# Side-chain replacements in a minibinder against a NUDIX hydrolase

The starting design was a 64-residue minibinder whose three helices and C-terminal tail were modelled against a NUDIX hydrolase from Bacillota.

Target sequence: MRMECALMSELIDLYNQDRQSLCRKVDRNAYLFQPNEFMMYVLAILENEEGKFLVTRRSLNKKWAAGAWEMPGGGAKSGETSEEAIQREVKEETNLDVQNGQVVYSYFNEDETRHDNYFVDIYRFKFDFKLSDVTLNAKESIDCKFVSLEELVTMHKDQPFLHFERIMKALQQKK

Starting binder sequence: SLIEEVRDRFDSDEEYERFLREFEAFLEYAKVANGITGPFTPEELQALAERFVRRNLGLDLDRP

Computed backbone of the complex, before any changes:
Amino acid sequence: MRMECALMSELIDLYNQDRQSLCRKVDRNAYLFQPNEFMMYVLAILENEEGKFLVTRRSLNKKWAAGAWEMPGGGAKSGETSEEAIQREVKEETNLDVQNGQVVYSYFNEDETRHDNYFVDIYRFKFDFKLSDVTLNAKESIDCKFVSLEELVTMHKDQPFLHFERIMKALQQKK
Amino acid sequence: SLIEEVRDRFDSDEEYERFLREFEAFLEYAKVANGITGPFTPEELQALAERFVRRNLGLDLDRP
């Protein structure tokens, strides 16, 4: 029996710890990452001209973390640069077209026991947009809003905000 | 095992049996994806089981 329908094949590129492509494509779901092999993820901090951040709320149809607040992001597909991946993820999740973003923070995660190695590039985009410019993918998100930094901290205290500590580190970086 | 520990997340025996068949198929696919011709080690099986459960039950919160 093949798992075609159950597992949607997704090819990703492998990278070393210096972020250089290993020129190998593997299945994201099934590949057991070896030492010094990493997948790329991206995350977007979308900031309006008032200095507020767009946050989106996970669909209630998700089995876990349903209704949790987060920022747009995901895994890079094979063949994508970091910037191409974040532009695609933002477009897919919010229908916003972004450019000229800057990676403001990056981190690695290595887990030899789980064979689960990745790095995340966190982008910051600042541009003039309104909540009415956002069109959510209803399969992924059920709500969105603008929040200040103080509101983000308060949200996290009430209900854990996904990737909070890493986002806070990204926002603390000097440009 | 982790696969047995999640039994109560399924509404029926039929749903759980389908989940088990999908897991067996996933393991066979994973052998090809990793170039493995023999049995998985216990560590590899645990990692694949955790990955399968997390993706099928939506538990992957550590990354975007």

The binder's helices 2 and 3 lay against the target's Asp27 to Leu32 stretch, and helix 3 also met target Arg114 and His115. The tail passed target Trp64 and ended on a largely hydrophobic strand surface around target Tyr41.

All structures and outcomes here were computed, and none was measured in a laboratory. Each round altered the template, meaning the best design so far. Residues belong to the binder unless labelled as the target's.

## Round 1: Glu43 to Asp and Pro64 to Phe

Predicted binding improved, and this variant became the template. At the tail's tip, Phe64 kept proline's contacts with target Tyr41 and Val120, exchanged target Leu43 and Gly73 for His163, and made backbone hydrogen bonds to target Tyr118 and His163. Position 43, in helix 3, remained peripheral. Neither replacement could be credited alone.

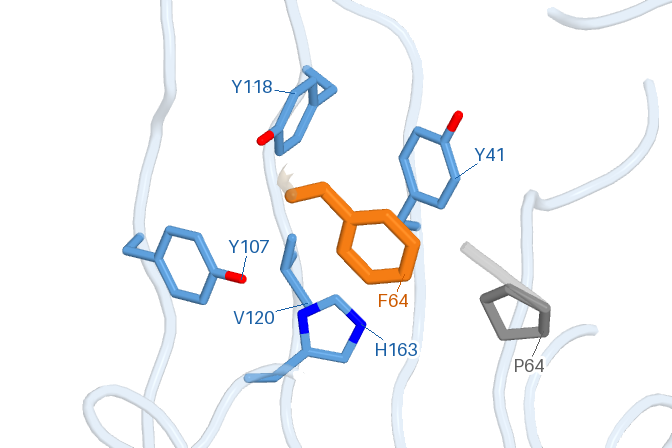
Pro64 to Phe near target Tyr41, Val120 and His163, with the old binder overlaid on the new pose, the old side chain gray, the new one orange and target residues blue. These views use one predicted model apiece and draw its polar contacts as dashes; the description keeps to bonds found in a majority of the models.

## Round 2: Leu48 to Ala and Asn56 to Gln

This pair in helix 3 reduced predicted binding. Leu48 had rested on target Ala30 and Leu32, whereas alanine only grazed the latter. Position 56 made little contact either way, so lost hydrophobic packing was the likelier cause.

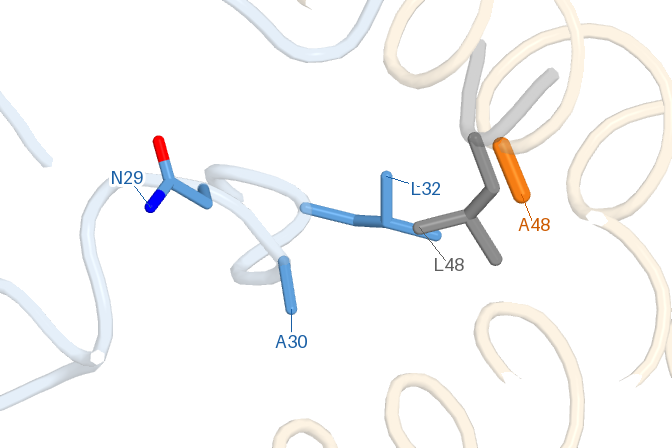
Leu48 to Ala beside target Asn29, Ala30 and Leu32.

## Round 3: Phe23 to Leu, Leu59 to Ile and Phe64 to Leu

Predicted binding was essentially unchanged, so the template stayed. Position 23, in helix 2, had no stable target contact. In the tail, Ile59 settled against target Trp64, while Leu64 kept target Tyr41 and His163 but lost Val120. Gain and loss may have cancelled.

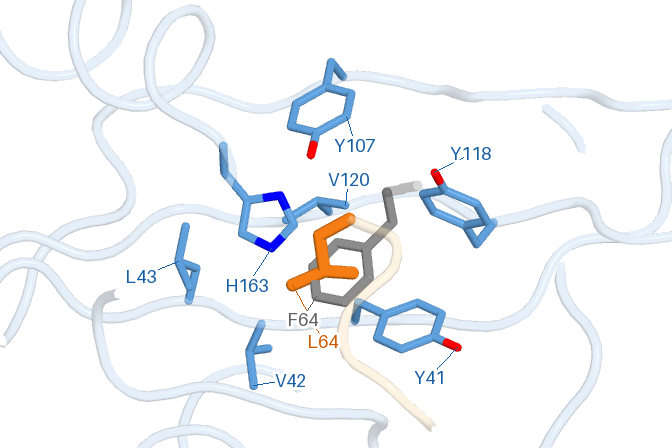
Phe64 to Leu near target Tyr41, Val120 and His163.

## Round 4: Tyr29 to Glu and Phe64 to Pro

The variant was a poorer predicted binder. In helix 2, Tyr29 had packed against target Leu7, Asp27 and Ala30 and hydrogen-bonded to that aspartate. Glutamate kept none of this, plausibly because the negative charges repelled. Pro64 remained well packed and regained target Leu43.

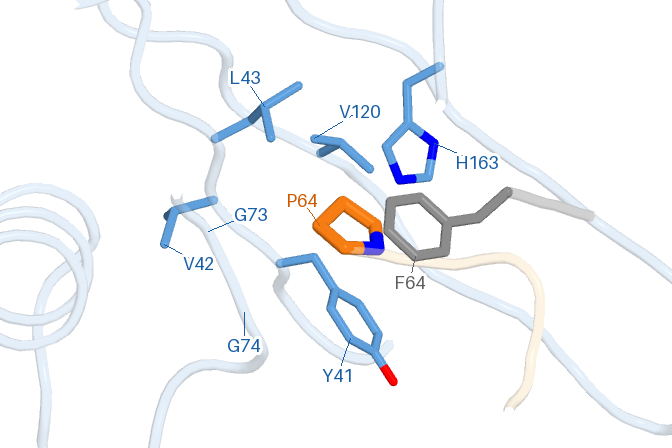
Phe64 to Pro near target Tyr41, Leu43 and Val120, with the old binder overlaid on the new pose.

## Round 5: Ala25 to Arg, Tyr29 to Arg and Gln46 to Arg

Predicted binding rose, and all these arginines were carried forward. The pose shifted, with Arg29 forming a salt bridge to target Asp27 and a hydrogen bond to the backbone of target Leu7. Arg25 and Arg46, in helices 2 and 3, found no lasting partner. Charge pairing at position 29 was a plausible explanation, although it was not isolated.

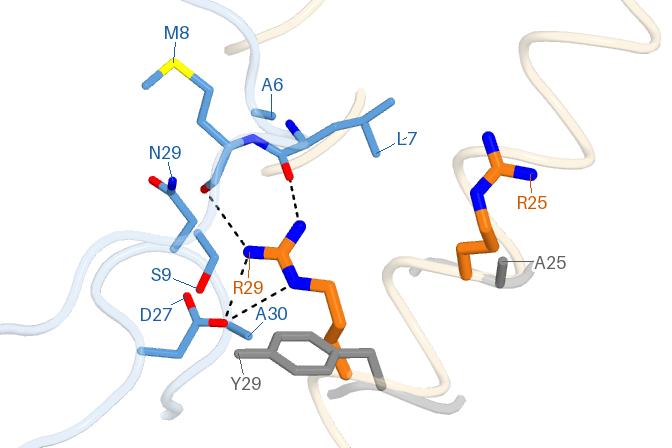
Tyr29 to Arg and Ala25 to Arg, with target Leu7, Ser9 and Asp27.

## Round 6: Phe64 to Pro

This replacement improved predicted binding and entered the template. Proline gave up phenylalanine's contacts with target Tyr118 and His163, kept Tyr41 and Val120, and added the target's Val42, Leu43 and Gly73. Its compact ring apparently fitted this hydrophobic surface better in the current pose. In hindsight, Glu29 was the likelier liability in round 4.

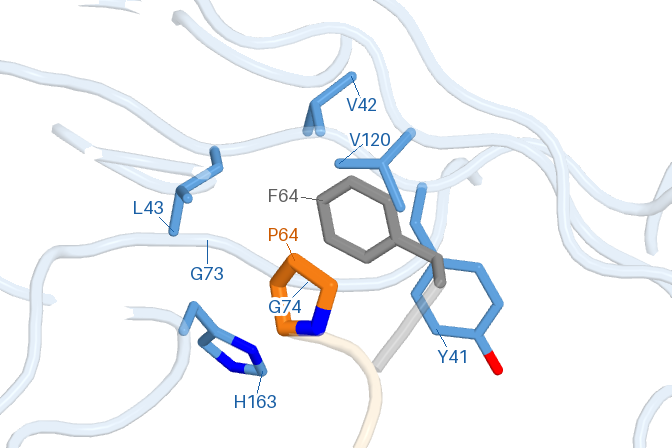
Phe64 to Pro among target Tyr41, Val42, Leu43, Gly73 and Val120, with the old binder overlaid on the new pose.

## Round 7: Glu50 to Gln, Leu59 to Ile and Leu61 to Ile

Predicted binding fell sharply. Neutral Gln50, in helix 3, lost glutamate's salt bridge to target Arg114, and Arg55 lost its own to target Asp116. The tail isoleucines still touched target Trp64 and Ala65. The missing charge pairs may explain the fall, though isoleucine's branching could also have strained the tail.

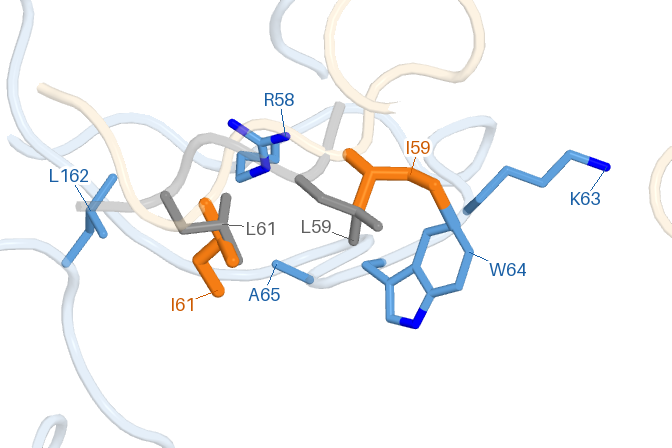
Leu61 to Ile and Leu59 to Ile beside target Lys63, Trp64 and Ala65.

## Round 8: Arg9 to Val and Pro64 to Lys

The prediction placed this variant below the template. Arg9, in helix 1, had only brushed the target, and valine made no stable contact. Lys64 lost all of proline's packing, and the pose moved. A charged side chain probably suited that hydrophobic surface poorly.

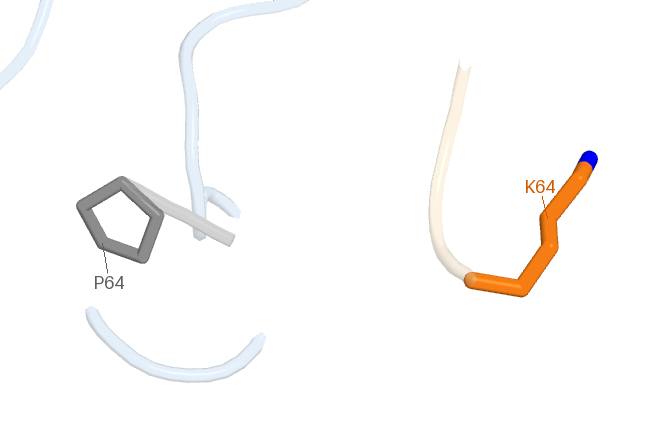
Pro64 to Lys, with the old binder overlaid on the new pose and no target residue near enough to draw.

## Round 9: Ala47 to Lys

This single replacement in helix 3 greatly reduced predicted binding. Alanine had sat against target Arg114. Lysine instead reached target Thr113 and His115, hydrogen-bonding to the latter, while Phe19, Arg55 and Asn56 lost contacts elsewhere. The longer side chain may have disturbed the helix's seating, with its positive charge an added burden near the target arginine.

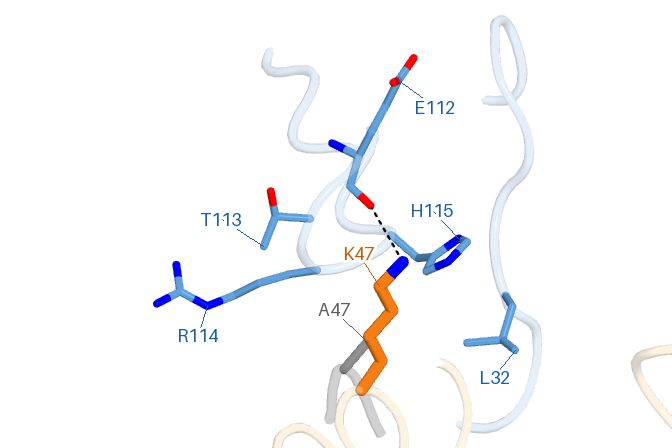
Ala47 to Lys beside target Thr113, Arg114 and His115.

## Round 10: Asp11 to Tyr, Asn34 to Ile and Arg55 to Tyr

The result was a far poorer predicted binder, with no reliable placement on the target. Asp11, in a loop, had been marginal. However, Asn34 in helix 2 had hydrogen-bonded to the backbone of target Ala30 and Leu32, which isoleucine's side chain cannot do. Arg55 in helix 3 had bonded to target Arg28, Asn29 and Asp116. Either loss could have unseated the binder.

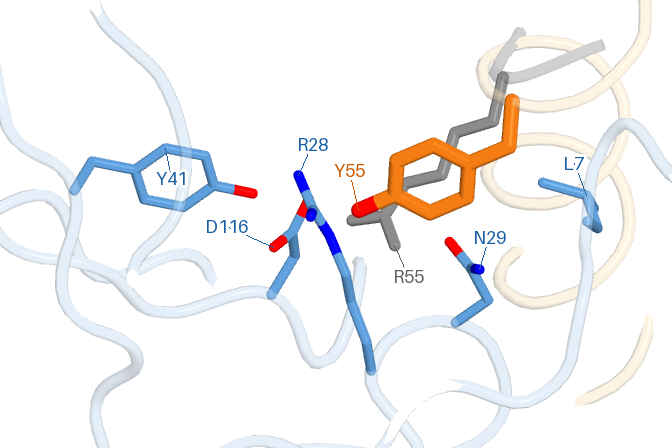
Arg55 to Tyr near target Arg28, Asn29 and Asp116, with the variant overlaid on the earlier pose.

## Round 11: Ala33 to Tyr and Arg63 to Val

Predicted binding dropped steeply. In helix 2, Tyr33 traded alanine's contact with target Ala30 for target Leu11, Val26 and Asp27. In the tail, Val63 retained packing on target Tyr41 and Tyr118 but lacked arginine's salt bridge to target Asp116. Added bulk, lost charge or both could have been responsible.

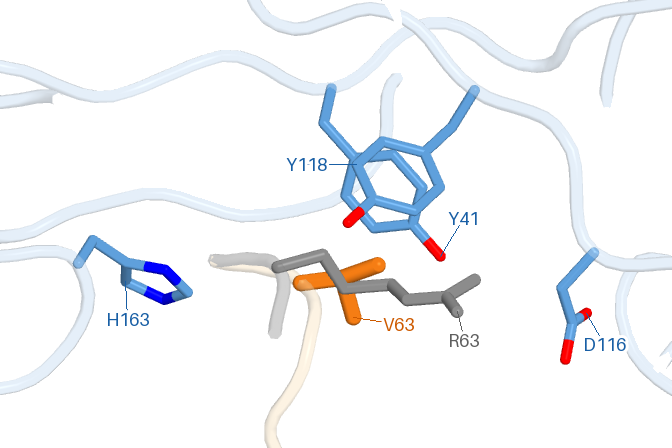
Arg63 to Val among target Tyr41, Asp116, Tyr118 and His163.

## Round 12: Phe10 to Val

Predicted binding held level, and the template was kept. In the loop after helix 1, phenylalanine had skimmed target Met3, whereas valine lay against target Met1. This edge of the interface seemed tolerant of either hydrophobic residue.

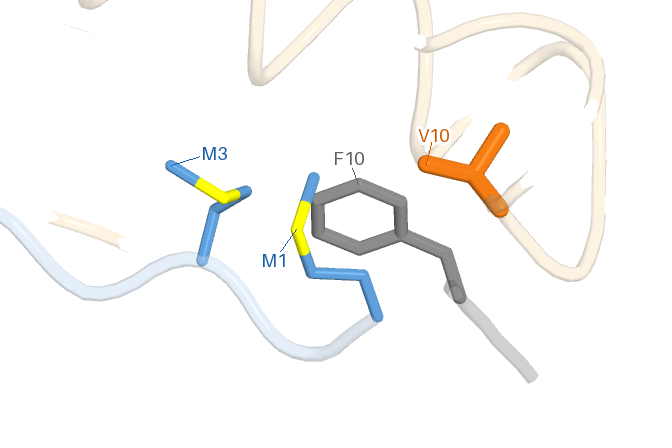
Phe10 to Val near target Met1 and Met3.

## Round 13: Glu15 to Asp and Ala33 to Ile

These helix 2 replacements scored far below the template in predicted binding. Position 15 lost only a faint contact. Ile33 left target Ala30 for target Asp27 and Tyr31, while Phe26, Arg29 and Glu50 lost packing. Together with round 11, this suggested little room at position 33.

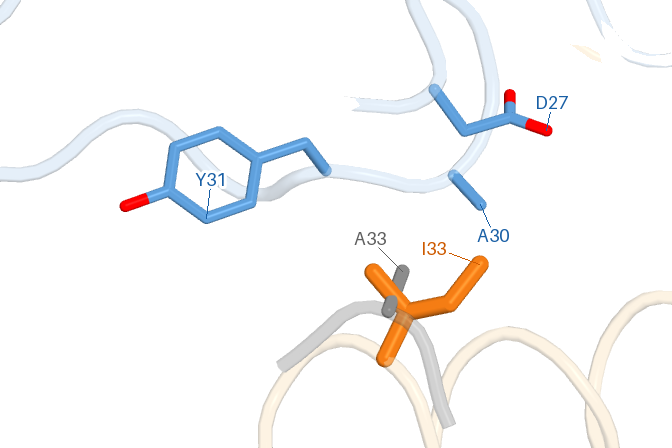
Ala33 to Ile beside target Asp27, Ala30 and Tyr31.

## Round 14: Asp11 to Glu and Ala47 to Trp

Predicted binding was reduced. Glu11 made no stable contact. Trp47 left target Arg114 to reach target Leu32, His115 and the Thr113 backbone, but Phe26, Glu44 and Arg55 lost packing. As with lysine, a larger residue here seemed to gain local contacts at the expense of the wider fit.

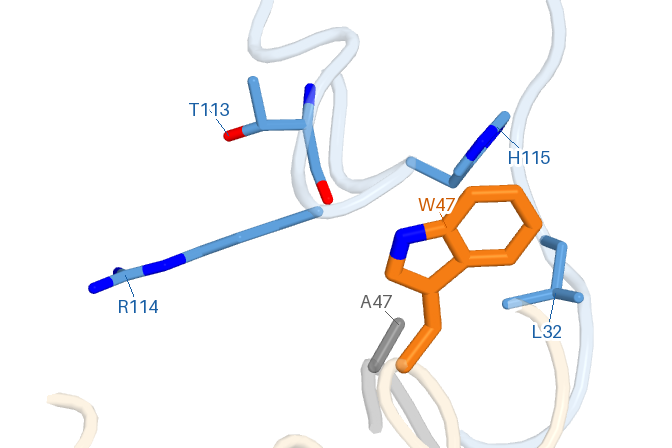
Ala47 to Trp among target Leu32, Thr113, Arg114 and His115.

## Round 15: Ala30 to Leu, Asp62 to Asn and Arg63 to Leu

Predicted binding was greatly reduced, and the model found no dependable pose. Asp62 had hydrogen-bonded to target Tyr118, and Arg63 had paired with target Asp116. Neutralizing both may have loosened the tail. Leucine might also have crowded helix 2, where the binder's Ala30 had lightly touched the target's Ala30.

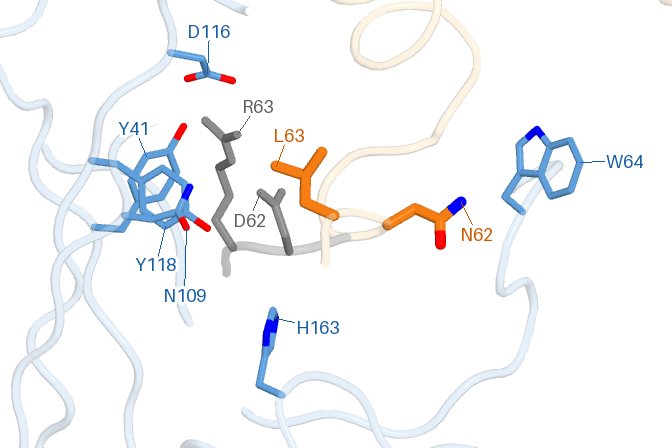
Arg63 to Leu and Asp62 to Asn near target Tyr41, Asp116 and Tyr118, with the variant overlaid on the earlier pose.

## Round 16: Arg29 to Tyr and Arg51 to Lys

This variant was a much poorer predicted binder. Tyr29 replaced the salt bridge to target Asp27 with a hydrogen bond. In helix 3, Arg51 had hydrogen-bonded to the backbone of target Asn29, Tyr31, Arg114 and His115, and lysine kept only the Tyr31 and His115 bonds. Arginine's broad guanidinium group probably bridged these loops better, although the replacements were not separated.

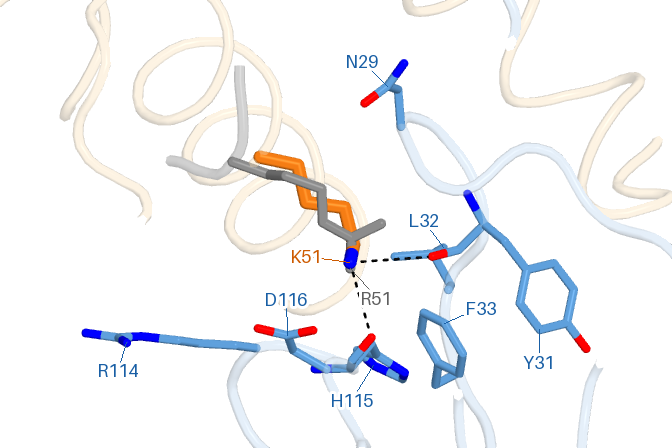
Arg51 to Lys among target Asn29, Tyr31, Arg114 and His115.

## Round 17: Arg51 to Ala and Arg63 to Ala

Predicted binding fell far below the template's. Neither alanine held a target contact, and the pose shifted. Removing both the backbone hydrogen bonds of Arg51 and the salt bridge and packing of Arg63 probably deprived helix 3 and the tail of their anchors.

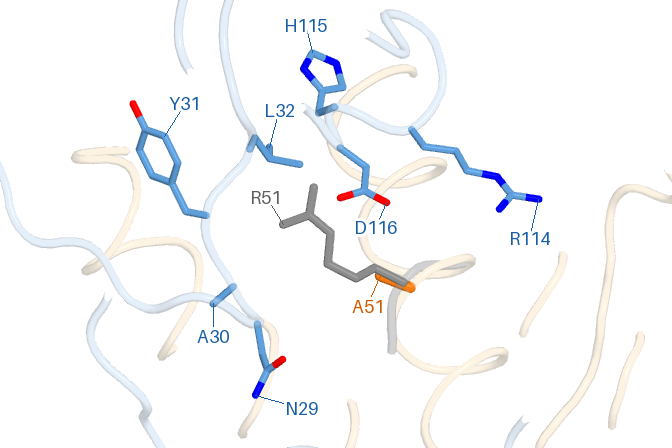
Arg51 to Ala near target Asn29, Tyr31, Arg114 and His115.

## The final design

The round 6 template was the best overall, a far better predicted binder than the start, with a confidently modelled interface. It carried Ala25 to Arg, Tyr29 to Arg, Glu43 to Asp and Gln46 to Arg, and had regained the original Pro64.

Final binder sequence: SLIEEVRDRFDSDEEYERFLREFERFLERAKVANGITGPFTPDELRALAERFVRRNLGLDLDRP

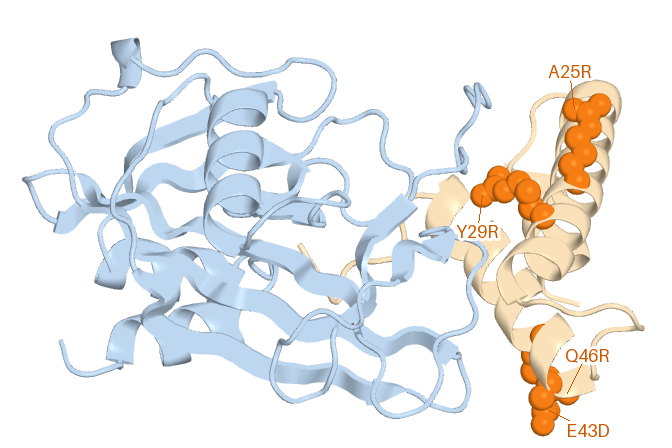
The final complex, with the target pale blue, the binder pale orange and side chains that differ from the start as orange spheres.

## What this target wants from a binder

The predictions favored Arg51 and Asn34 for hydrogen bonding to the target's loop backbone. They also favored complementary charges: Arg29 facing target Asp27, Glu50 facing target Arg114, and Arg55 and Arg63 facing target Asp116. Hydrophobic support came from Leu48 on target Leu32 and a compact Pro64 near target Tyr41 and Val120, while Asp62 tied the tail to target Tyr118.

The predictions disfavored enlarging Ala33 or Ala47, placing an acid at position 29 or lysine at position 64, and removing the anchoring arginines. The evidence was most direct for Ala47 over lysine and Pro64 over phenylalanine, since the other preferences were inferred from modelled contacts and combined replacements.